The binder covers a surface near the N-terminus of its target, a DUF343-containing protein from Planctomycetota. The surface is mostly loops. On one side, isoleucine, leucine and valine side chains form a hydrophobic patch. On the other, an arginine leads into a run of small residues whose backbone is open to hydrogen bonding.

Target sequence: MITPDILPILRCPSNGGQLTLADESLIQRVNQAIRDGNARDQLDERVTDPIEGGLINSPADRLYPIRGGIPTLIVDEAIGLTGISEAE

The binder is an antibody Fv with this starting sequence: VH: QVQLVQSGAEVKKPGASVKVSCKASGYTFTNSYMHWVRQAPGQRLEWMGDINPKDGETGYNQKFKGRVTITRDTSASTAYMELSSLRSEDTAVYYCARRGKGGLSSWGQGTLVTVSS VL: DIVMTQSPLSLPVTPGEPASISCRSRQSGLAPLLQQALAWYLQKPGQSPQLLIYKLSNRASGVPDRFSGSGSGTDFTLKISRVEAEDVGVYYCFQQLLIPFTFGGGTKLEIK

The predicted pose of the binder on its target:
């Protein structure tokens, strides 16, 4: 379980970068991309399930989804943020 | 071909500082975290910290309690590690290493720092 | 700090025989995440470390297929199916999940 005291020392399994919580605006943009069929994971497969939150890596190129309060820190399931984060 | 070339060996007295450089080539310098790892004679490898060269954010091993400072110069594709208030137990080989897809895939040649009175 | 405990500390091996090196953590609540961040390095005499295995079981580029990594829970294993003279050196496991990132104590592989 990822707790608030672990998050500051936790590193992204993909690039080793720092992880931060996605803000509400980014969550809304990611969920819109999911609804529009435009969200892809790292295997280039369409993401179909909405998210309740996310952990973003530095430099914010991918998001690890949080669903049901449970973060998915699985490299292949991370949602690509290219095109989504640029819409800011 | 990725290369990390470090500055030469140094001899320091206790209480001094040392700054080791690591010049990178063969990849886009700002796309990969740069790490610093040291190894005292006969001892295990010890992670000191890292830097994201894109924005300069660092992570440190708190064992060093602010004695270590990691920086970079993006225009020179070079990372730096400075260790202050040197002690004899800081005698070690200091390595820079680039984070690849899942590990430290490229390593510098090492810089021996000897701290003696 | 996550402590990575390696065994054995010294491993004399007859050429052509298999070798097995163990690395263990007590962070069982983080086991699935730790497995994704587990790497193995070889430091040959007089050389910089080189990456052998990342993300538990993936061989780095150029690493022969006689090297394999595996794990169950927080127990991790590096195996060499057939040891060769060039395999001599010190093997380290390494976790890249929580800072400070930590190496195991090392296993020195020697030809006997």
């Amino acid at each position: 379980m990822i707790t608030p005291d672990i998050l500051p020392i936790l590193r992204c399994p993909s690039n080793g970068g720092q992880l931060t919580l996605a803000d509400e605006s980014l969550i809304q943009r990611v969920n819109q991309a999911i609804r529009d069929g435009n969200a892809r994971d790292q295997l280039d497969e369409r993401v179909t399930d909405p998210i309740e939150g996310g952990l973003i890596n530095s430099p914010a190129d991918r998001l690890y989804p949080i669903r049901g309060g449970i973060p998915t820190l699985i490299v292949d399931e991370a949602i690509g943020l290219t095109g989504i984060s640029e819409a800011e | 071909q990725v290369q990390l070339v470090q500055s030469g060996a140094e001899v320091k007295k206790p209480g001094a500082s040392v700054k080791v450089s690591c010049k990178a080539s063969g990849y886009t310098f700002t796309n990969s975290y740069m790490h610093w790892v040291r190894q005292a004679p006969g001892q295990r490898l010890e992670w000191m910290g890292d830097i994201n060269p894109k924005d300069g954010e660092t992570g440190y091993n708190q064992k060093f309690k602010g004695r270590v400072t990691i920086t970079r110069d993006t225009s020179a594709s070079t990372a730096y590690m400075e260790l202050s208030s040197l002690r004899s137990e800081d005698t070690a080989v200091y390595y820079c290493a680039r984070r690849g897809k899942g590990g430290l895939s490229s390593w510098g040649q090492g810089t021996l720092v000897t701290v003696s009175s | 700090d996550i402590v990575m405990t390696q065994s054995p500390l010294s491993l004399p091996v007859t050429p052509g025989e298999p070798a097995s090196i163990s690395c263990r953590s007590r962070q069982s609540g983080l086991a699935p995440l730790l497995q994704q961040a587990l790497a193995w390095y070889l430091q040959k005499p007089g050389q910089s470390p080189q990456l052998l295995i990342y993300k538990l079981s993936n061989r780095a580029s150029g690493v022969p297929d006689r090297f394999s990594g595996s794990g169950s829970g927080t127990d991790f294993t590096l195996k060499i199916s057939r040891v060769e003279a060039e395999d001599v050196g010190v093997y380290y496991c390494f976790q890249q999940l929580l800072i400070p990132f930590t190496f195991g104590g090392g296993t020195k592989l020697e030809i006997k």

The prefixes H: and L: mark its heavy and light chains, and residues without a prefix belong to the target. Numbering is sequential along each chain and follows no antibody scheme. All structures and effects described here come from computational prediction of the interface, and none has been measured.

At the start, CDR-L1 meets Ile2 and Leu73 through Val75, while CDR-L3 runs along Ile9 through Arg11. The heavy chain engages Arg11 and the loop that follows it. Each variant is compared with the reference, the best design up to that point.

## Variant 1: H:Tyr33 to Trp

We begin in CDR-H1 with tryptophan in place of H:Tyr33, which rests against Gly17. The substitution is predicted to be beneficial, and this variant becomes the reference.

Tryptophan keeps the Gly17 contact, adds packing with Arg11 and Gln18, and hydrogen-bonds to the Ser58 backbone. Nearby, H:Asn52 and H:Lys54 now reach Pro59, and the H:Thr58 backbone bonds to Gln18. The larger indole probably helps by spanning separate target loops.

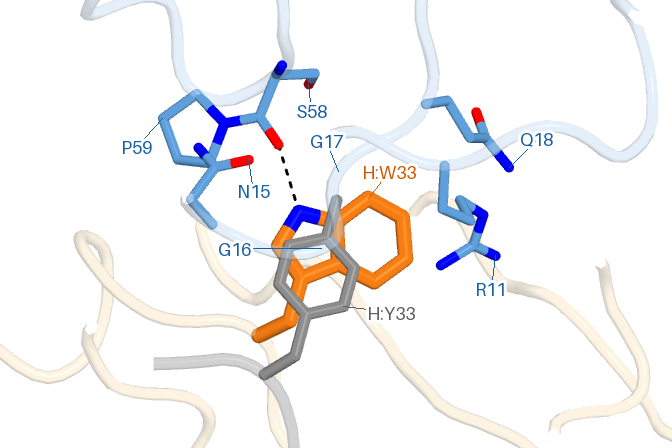
Tryptophan (orange) in place of H:Tyr33 (gray), with target residues including Arg11, Gly17, Gln18 and Ser58 in blue. The close-ups each come from a single predicted structure, whose polar contacts are dashed; the text counts only contacts that most of the models share.

## Variant 2: L:Leu33 to Pro

In CDR-L1, L:Leu33 lies against Ile2 and Leu73. Proline in its place is predicted to be neutral, so the reference stands.

Proline makes no consistent contact, but L:Pro32 picks up Leu73 and L:Lys55 meets Val75. In the heavy chain, H:Glu57 gains a hydrogen bond to Gln18, while H:Trp33 leaves Gln18 and both it and H:Asn52 lose their bonds to Ser58. Gains and losses may roughly cancel.

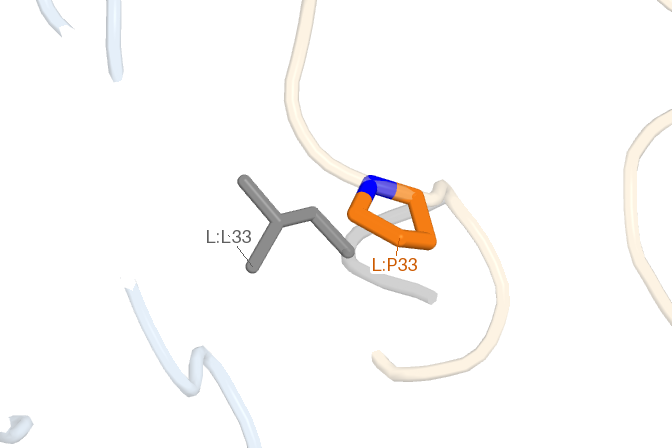
Proline in place of L:Leu33, with the old binder laid onto the new pose and no target residue near enough to draw.

## Variant 3: H:Asn52 to Leu

Next comes leucine in place of H:Asn52, a CDR-H2 residue that hydrogen-bonds to Ser58 and touches Pro59. This variant is expected to be a stronger binder and is carried forward.

Leucine packs against both residues, although the hydrogen bond is gone and H:Lys54 no longer meets Pro59. A nonpolar side chain may suit the proline ring better than an amide, which is costly to strip of water.

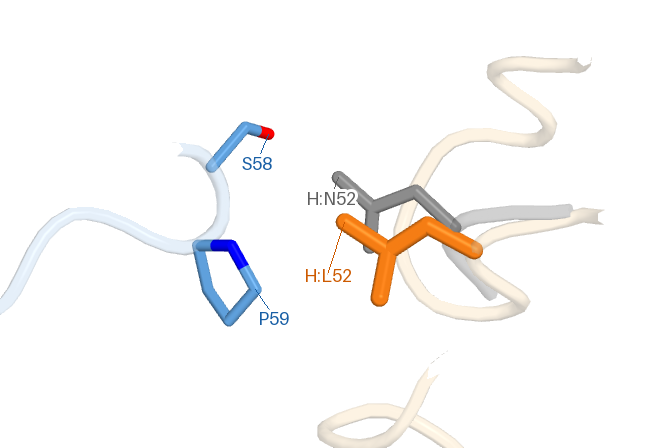
Leucine in place of H:Asn52, beside Ser58 and Pro59.

## Variant 4: H:Gly59 to Lys

H:Gly59, also in CDR-H2, only grazes Arg11 and Gln18. Lysine in its place is expected to reduce affinity sharply, and glycine stays.

The complex cannot be modelled with confidence, so the new contacts are unknown. One possibility is that a long, positive side chain crowds and repels Arg11.

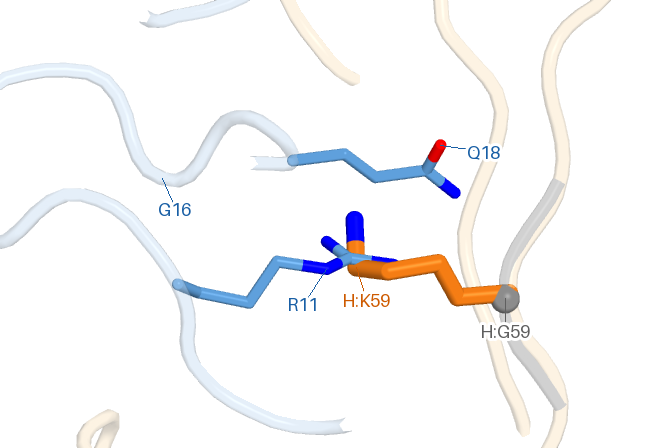
Lysine in place of H:Gly59, laid onto the earlier design's pose near Arg11, Gly16 and Gln18.

## Variant 5: H:Trp33 to Arg

Consider arginine in place of H:Trp33, which contacts Arg11, Gly17 and Gln18 and bonds to the Ser58 backbone. The change is predicted to be strongly deleterious and is not kept.

Arginine lies along Gly16 and Gly17, with its charge close to that of Arg11. Repulsion probably compounds the loss of the indole's packing and hydrogen bond.

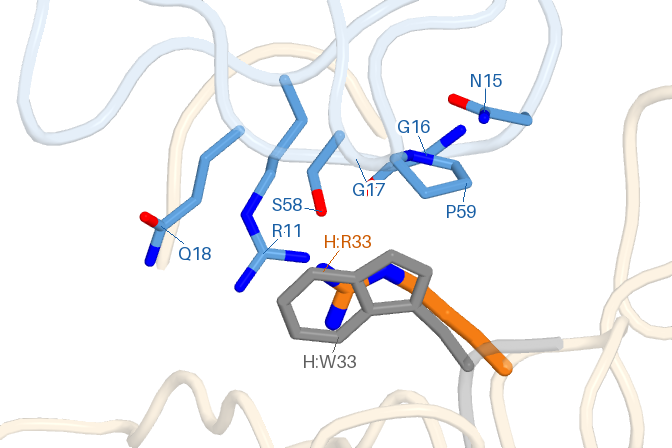
Arginine in place of H:Trp33, with Arg11, Gly16, Gly17 and Ser58.

## Variant 6: H:Arg99 to Ala

In CDR-H3, H:Arg99 hydrogen-bonds to the backbone of Pro13 and Ser14 and leans on Asn15. With alanine in its place, we expect a much weaker binder, and the reference is unchanged.

Only a faint contact with Asn15 remains. A methyl group seems too short to cover this loop, and it cannot donate hydrogen bonds.

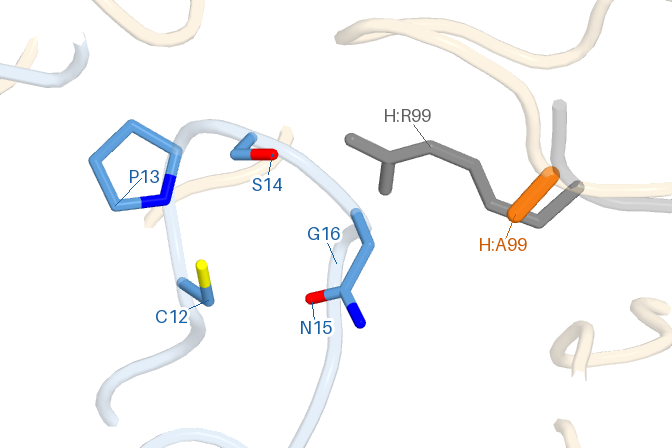
Alanine in place of H:Arg99, with Pro13, Ser14 and Asn15.

## Variant 7: L:Leu30 to Ile

This variant has isoleucine in place of L:Leu30, a CDR-L1 residue that brushes Met1 and Ile6. Affinity is expected to stay about the same, and leucine is retained.

Isoleucine has no lasting contact with the target. There was probably little to lose at so peripheral a position.

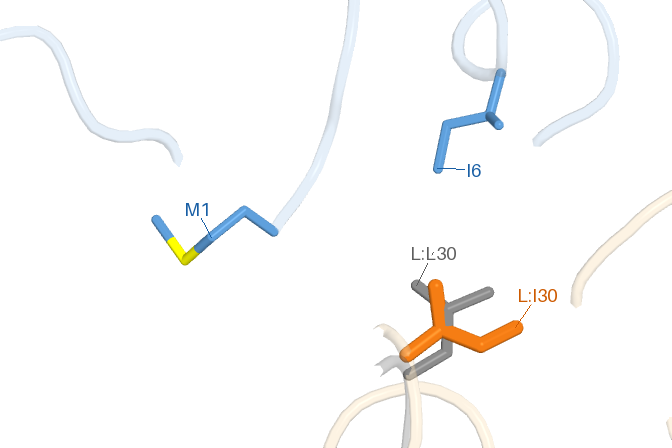
Isoleucine in place of L:Leu30, with Met1 and Ile6.

## Variant 8: L:Leu98 to Ile

L:Leu98 in CDR-L3 sits against Ile6, Ile9 and Leu10. Isoleucine in its place is predicted to be neutral and is not adopted.

The isomer loses Ile6 but still covers Ile9 and Leu10, which suggests that either branching pattern supplies enough hydrophobic surface.

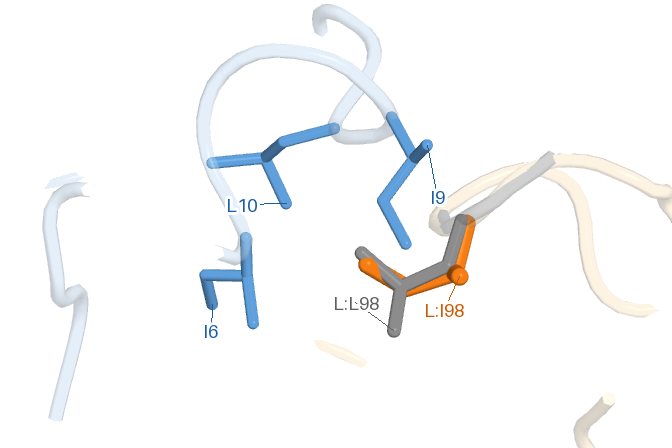
Isoleucine in place of L:Leu98, with Ile6, Ile9 and Leu10.

## Variant 9: H:Trp33 to Tyr

Tyrosine in place of H:Trp33 restores the starting residue, now alongside H:Leu52. The outgoing indole touches Arg11, Gly17, Gln18 and the Ser58 backbone. The substitution is expected to reduce affinity, so tryptophan remains.

Tyrosine covers Gly16 and Gly17 and bonds to the Gln18 backbone, while H:Glu57 gains packing with Gln18. These contacts apparently do not make up for the indole's reach to Arg11 and Ser58.

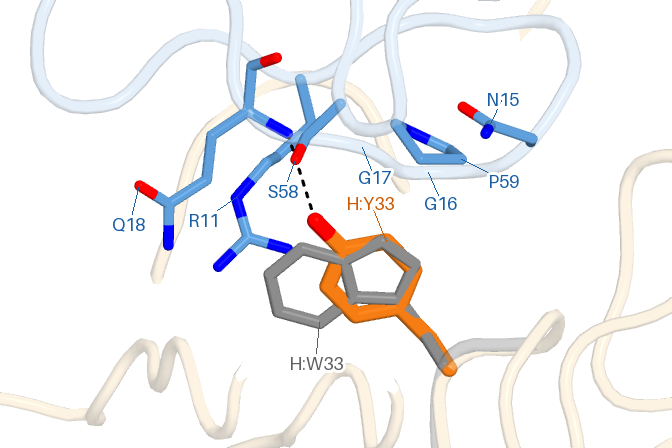
Tyrosine in place of H:Trp33, with Arg11, Gly16, Gly17, Gln18 and Ser58.

## Variant 10: L:Leu30 to Met

Now take methionine in place of L:Leu30, whose contacts with Met1 and Ile6 are slight. The predicted effect is neutral, leaving the reference as it is.

The new side chain just skims Met1. As with isoleucine, the result suggests that this position contributes little.

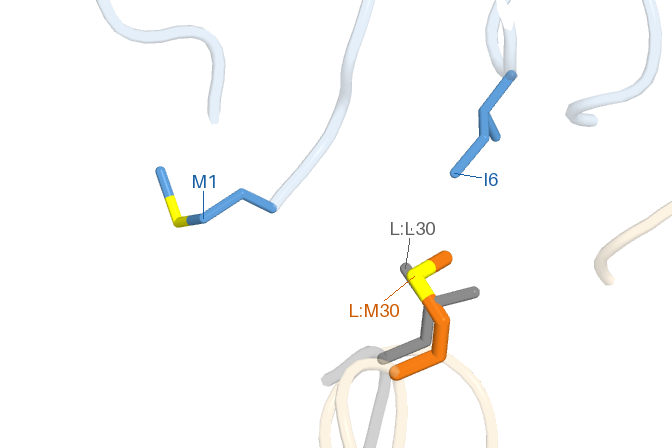
Methionine in place of L:Leu30, with Met1 and Ile6.

## Variant 11: L:Gly29 to Ser

The neighboring L:Gly29 shares a backbone-to-backbone hydrogen bond with Met1. Serine in its place is expected to leave affinity essentially unchanged, and glycine is kept.

The bond disappears, and serine makes only glancing contact with Met1. Chain ends are often mobile, so a bond there may be worth little.

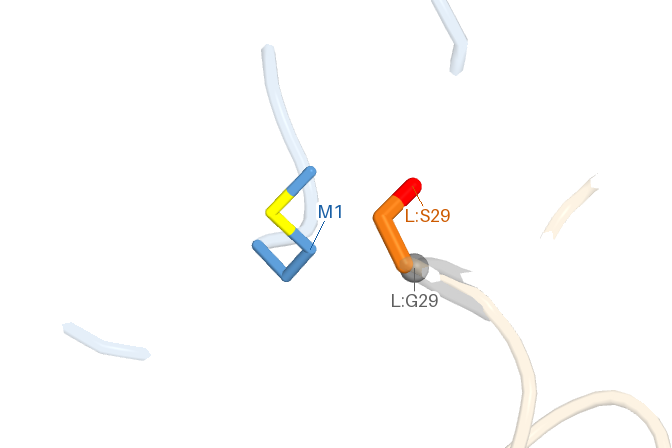
Serine in place of L:Gly29, near Met1.

## Variant 12: H:Asp50 to Glu

H:Asp50 in CDR-H2 forms a salt bridge with Arg11. Glutamate in its place is predicted to be highly deleterious, and the reference keeps aspartate.

No reliable pose emerges, so contacts cannot explain the result. Since the charge is the same, the extra methylene may push the carboxylate out of position in a confined space.

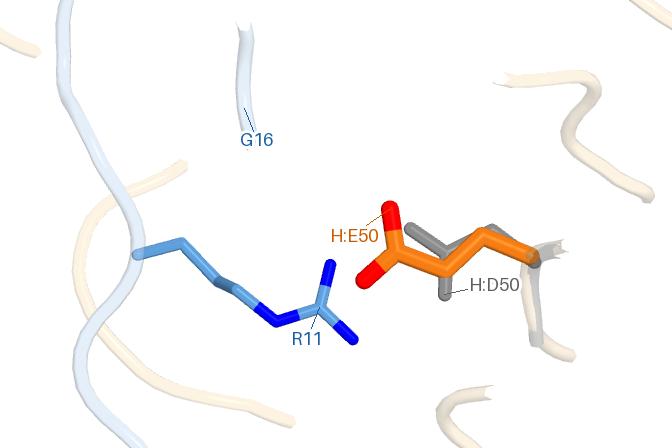
Glutamate in place of H:Asp50, laid onto the earlier design's pose near Arg11 and Gly16.

## Variant 13: H:Arg99 to Trp

Here we have tryptophan in place of H:Arg99, which bonds to the Pro13 and Ser14 backbone and contacts Asn15. The substitution is expected to enhance affinity and enters the reference.

Tryptophan gives up the bond to Pro13, keeps the one to Ser14, and lies across Ser14, Asn15 and Gly16. The position evidently needs no charge. A broad ring carrying a hydrogen-bond donor seems well matched to a loop of small residues.

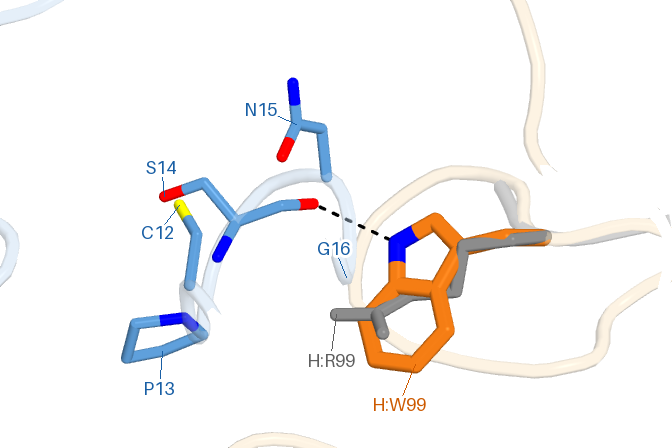
Tryptophan in place of H:Arg99, along the loop from Cys12 to Gly16.

## Variant 14: H:Trp33 to Tyr, with H:Trp99

The new reference now receives tyrosine in place of H:Trp33, which still engages Arg11, Gly17, Gln18 and the Ser58 backbone. This variant is expected to be a weaker binder and is set aside.

Tyrosine again meets Gly16, Gly17 and the Gln18 backbone, while L:Gln36 shifts its packing from Pro13 to Ile74. The preference for H:Trp33 thus holds with either H:Arg99 or H:Trp99, plausibly because tyrosine misses Arg11 and Ser58 in both settings.

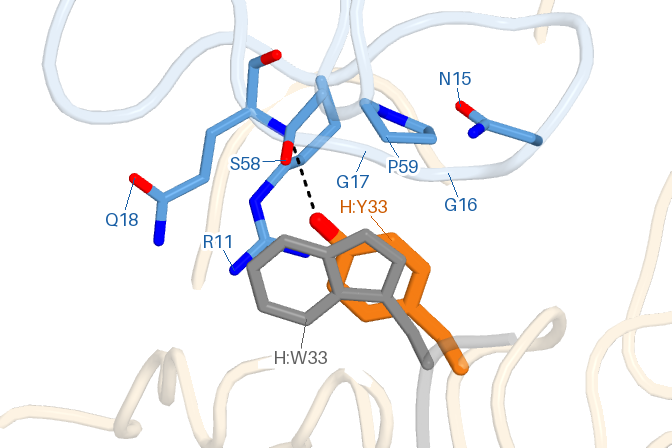
Tyrosine in place of H:Trp33, shown with Arg11, Gly16, Gly17, Gln18 and Ser58.

## Variant 15: H:Trp33 to Gln

Glutamine in place of H:Trp33 alters the same site, where the ring spans Arg11, Gly17, Gln18 and Ser58. A large reduction in affinity is expected, and tryptophan stays.

Glutamine scarcely reaches Asn15 through Gly17. H:Leu52 loses Pro59, H:Glu57 trades a hydrogen bond to Ser58 for packing with Gln18, and L:Gln36 gains Ile74. The ring may therefore support CDR-H2 contacts as well as make its own.

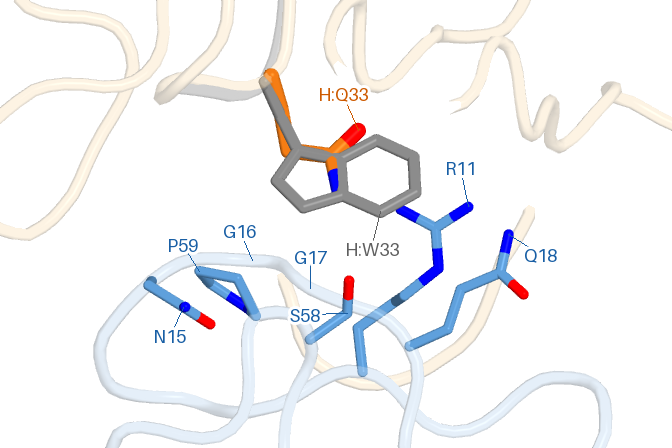
Glutamine in place of H:Trp33, with Arg11, Asn15 through Gln18, Ser58 and Pro59.

## Variant 16: H:Trp99 to His

H:Trp99 covers Ser14 through Gly16 and bonds to the Ser14 backbone. Histidine in its place is predicted to be deleterious and is not carried forward.

Histidine contacts Asn15 and Gly16 and bonds to the Asn15 backbone, while H:Gly102 forms a backbone-to-backbone bond with Ser14. Since hydrogen bonding persists, the smaller ring's reduced coverage is the likelier cause.

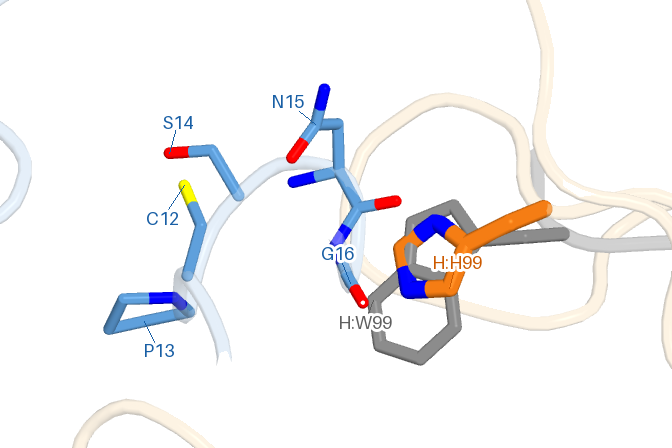
Histidine in place of H:Trp99, with Ser14, Asn15 and Gly16.

## The resulting design

Variant 13 is the best overall. It combines H:Trp33, H:Leu52 and H:Trp99 with the original light chain and is expected to be a much stronger binder than the starting Fv. Its interface is predicted with confidence.

Final sequence: VH: QVQLVQSGAEVKKPGASVKVSCKASGYTFTNSWMHWVRQAPGQRLEWMGDILPKDGETGYNQKFKGRVTITRDTSASTAYMELSSLRSEDTAVYYCARWGKGGLSSWGQGTLVTVSS VL: DIVMTQSPLSLPVTPGEPASISCRSRQSGLAPLLQQALAWYLQKPGQSPQLLIYKLSNRASGVPDRFSGSGSGTDFTLKISRVEAEDVGVYYCFQQLLIPFTFGGGTKLEIK

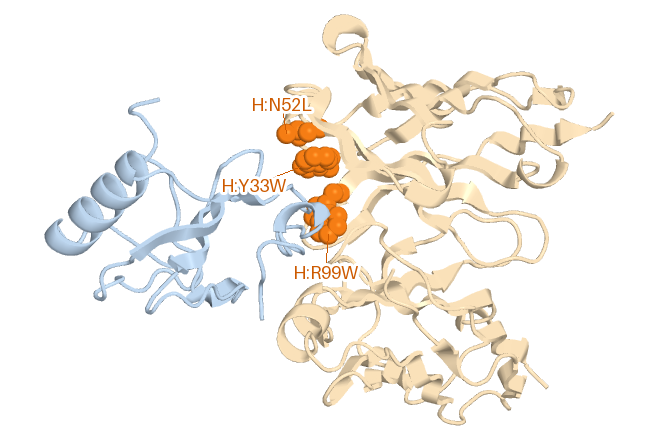
The final complex, with the target pale blue, the binder pale orange, and the side chains of H:Trp33, H:Leu52 and H:Trp99 as orange spheres.

## What this target wants

The predictions favor large aromatic side chains that can also hydrogen-bond to backbone. H:Trp33 links Arg11, Gly17 and Gln18 with Ser58, and H:Trp99 covers Ser14 through Gly16. Every alternative tried at these positions fares worse. Beside Pro59, nonpolar H:Leu52 is preferred to asparagine.

Around Arg11, they favor the short acidic side chain of H:Asp50 and glycine at H:59. Lengthening the acid or bringing a positive side chain nearby is best avoided.

The light chain supplies hydrophobic packing through L:Leu97, L:Leu98, L:Ile99 and L:Phe101, and hydrogen bonds to target backbone through L:Gln36, L:Leu97 and L:Ile99. Of these, only L:Leu98 is varied, and it tolerates isoleucine. The substitutions at L:29, L:30 and L:33 are likewise predicted to be neutral, so all the predicted gains come from fitting heavy-chain side chains to the target's loops.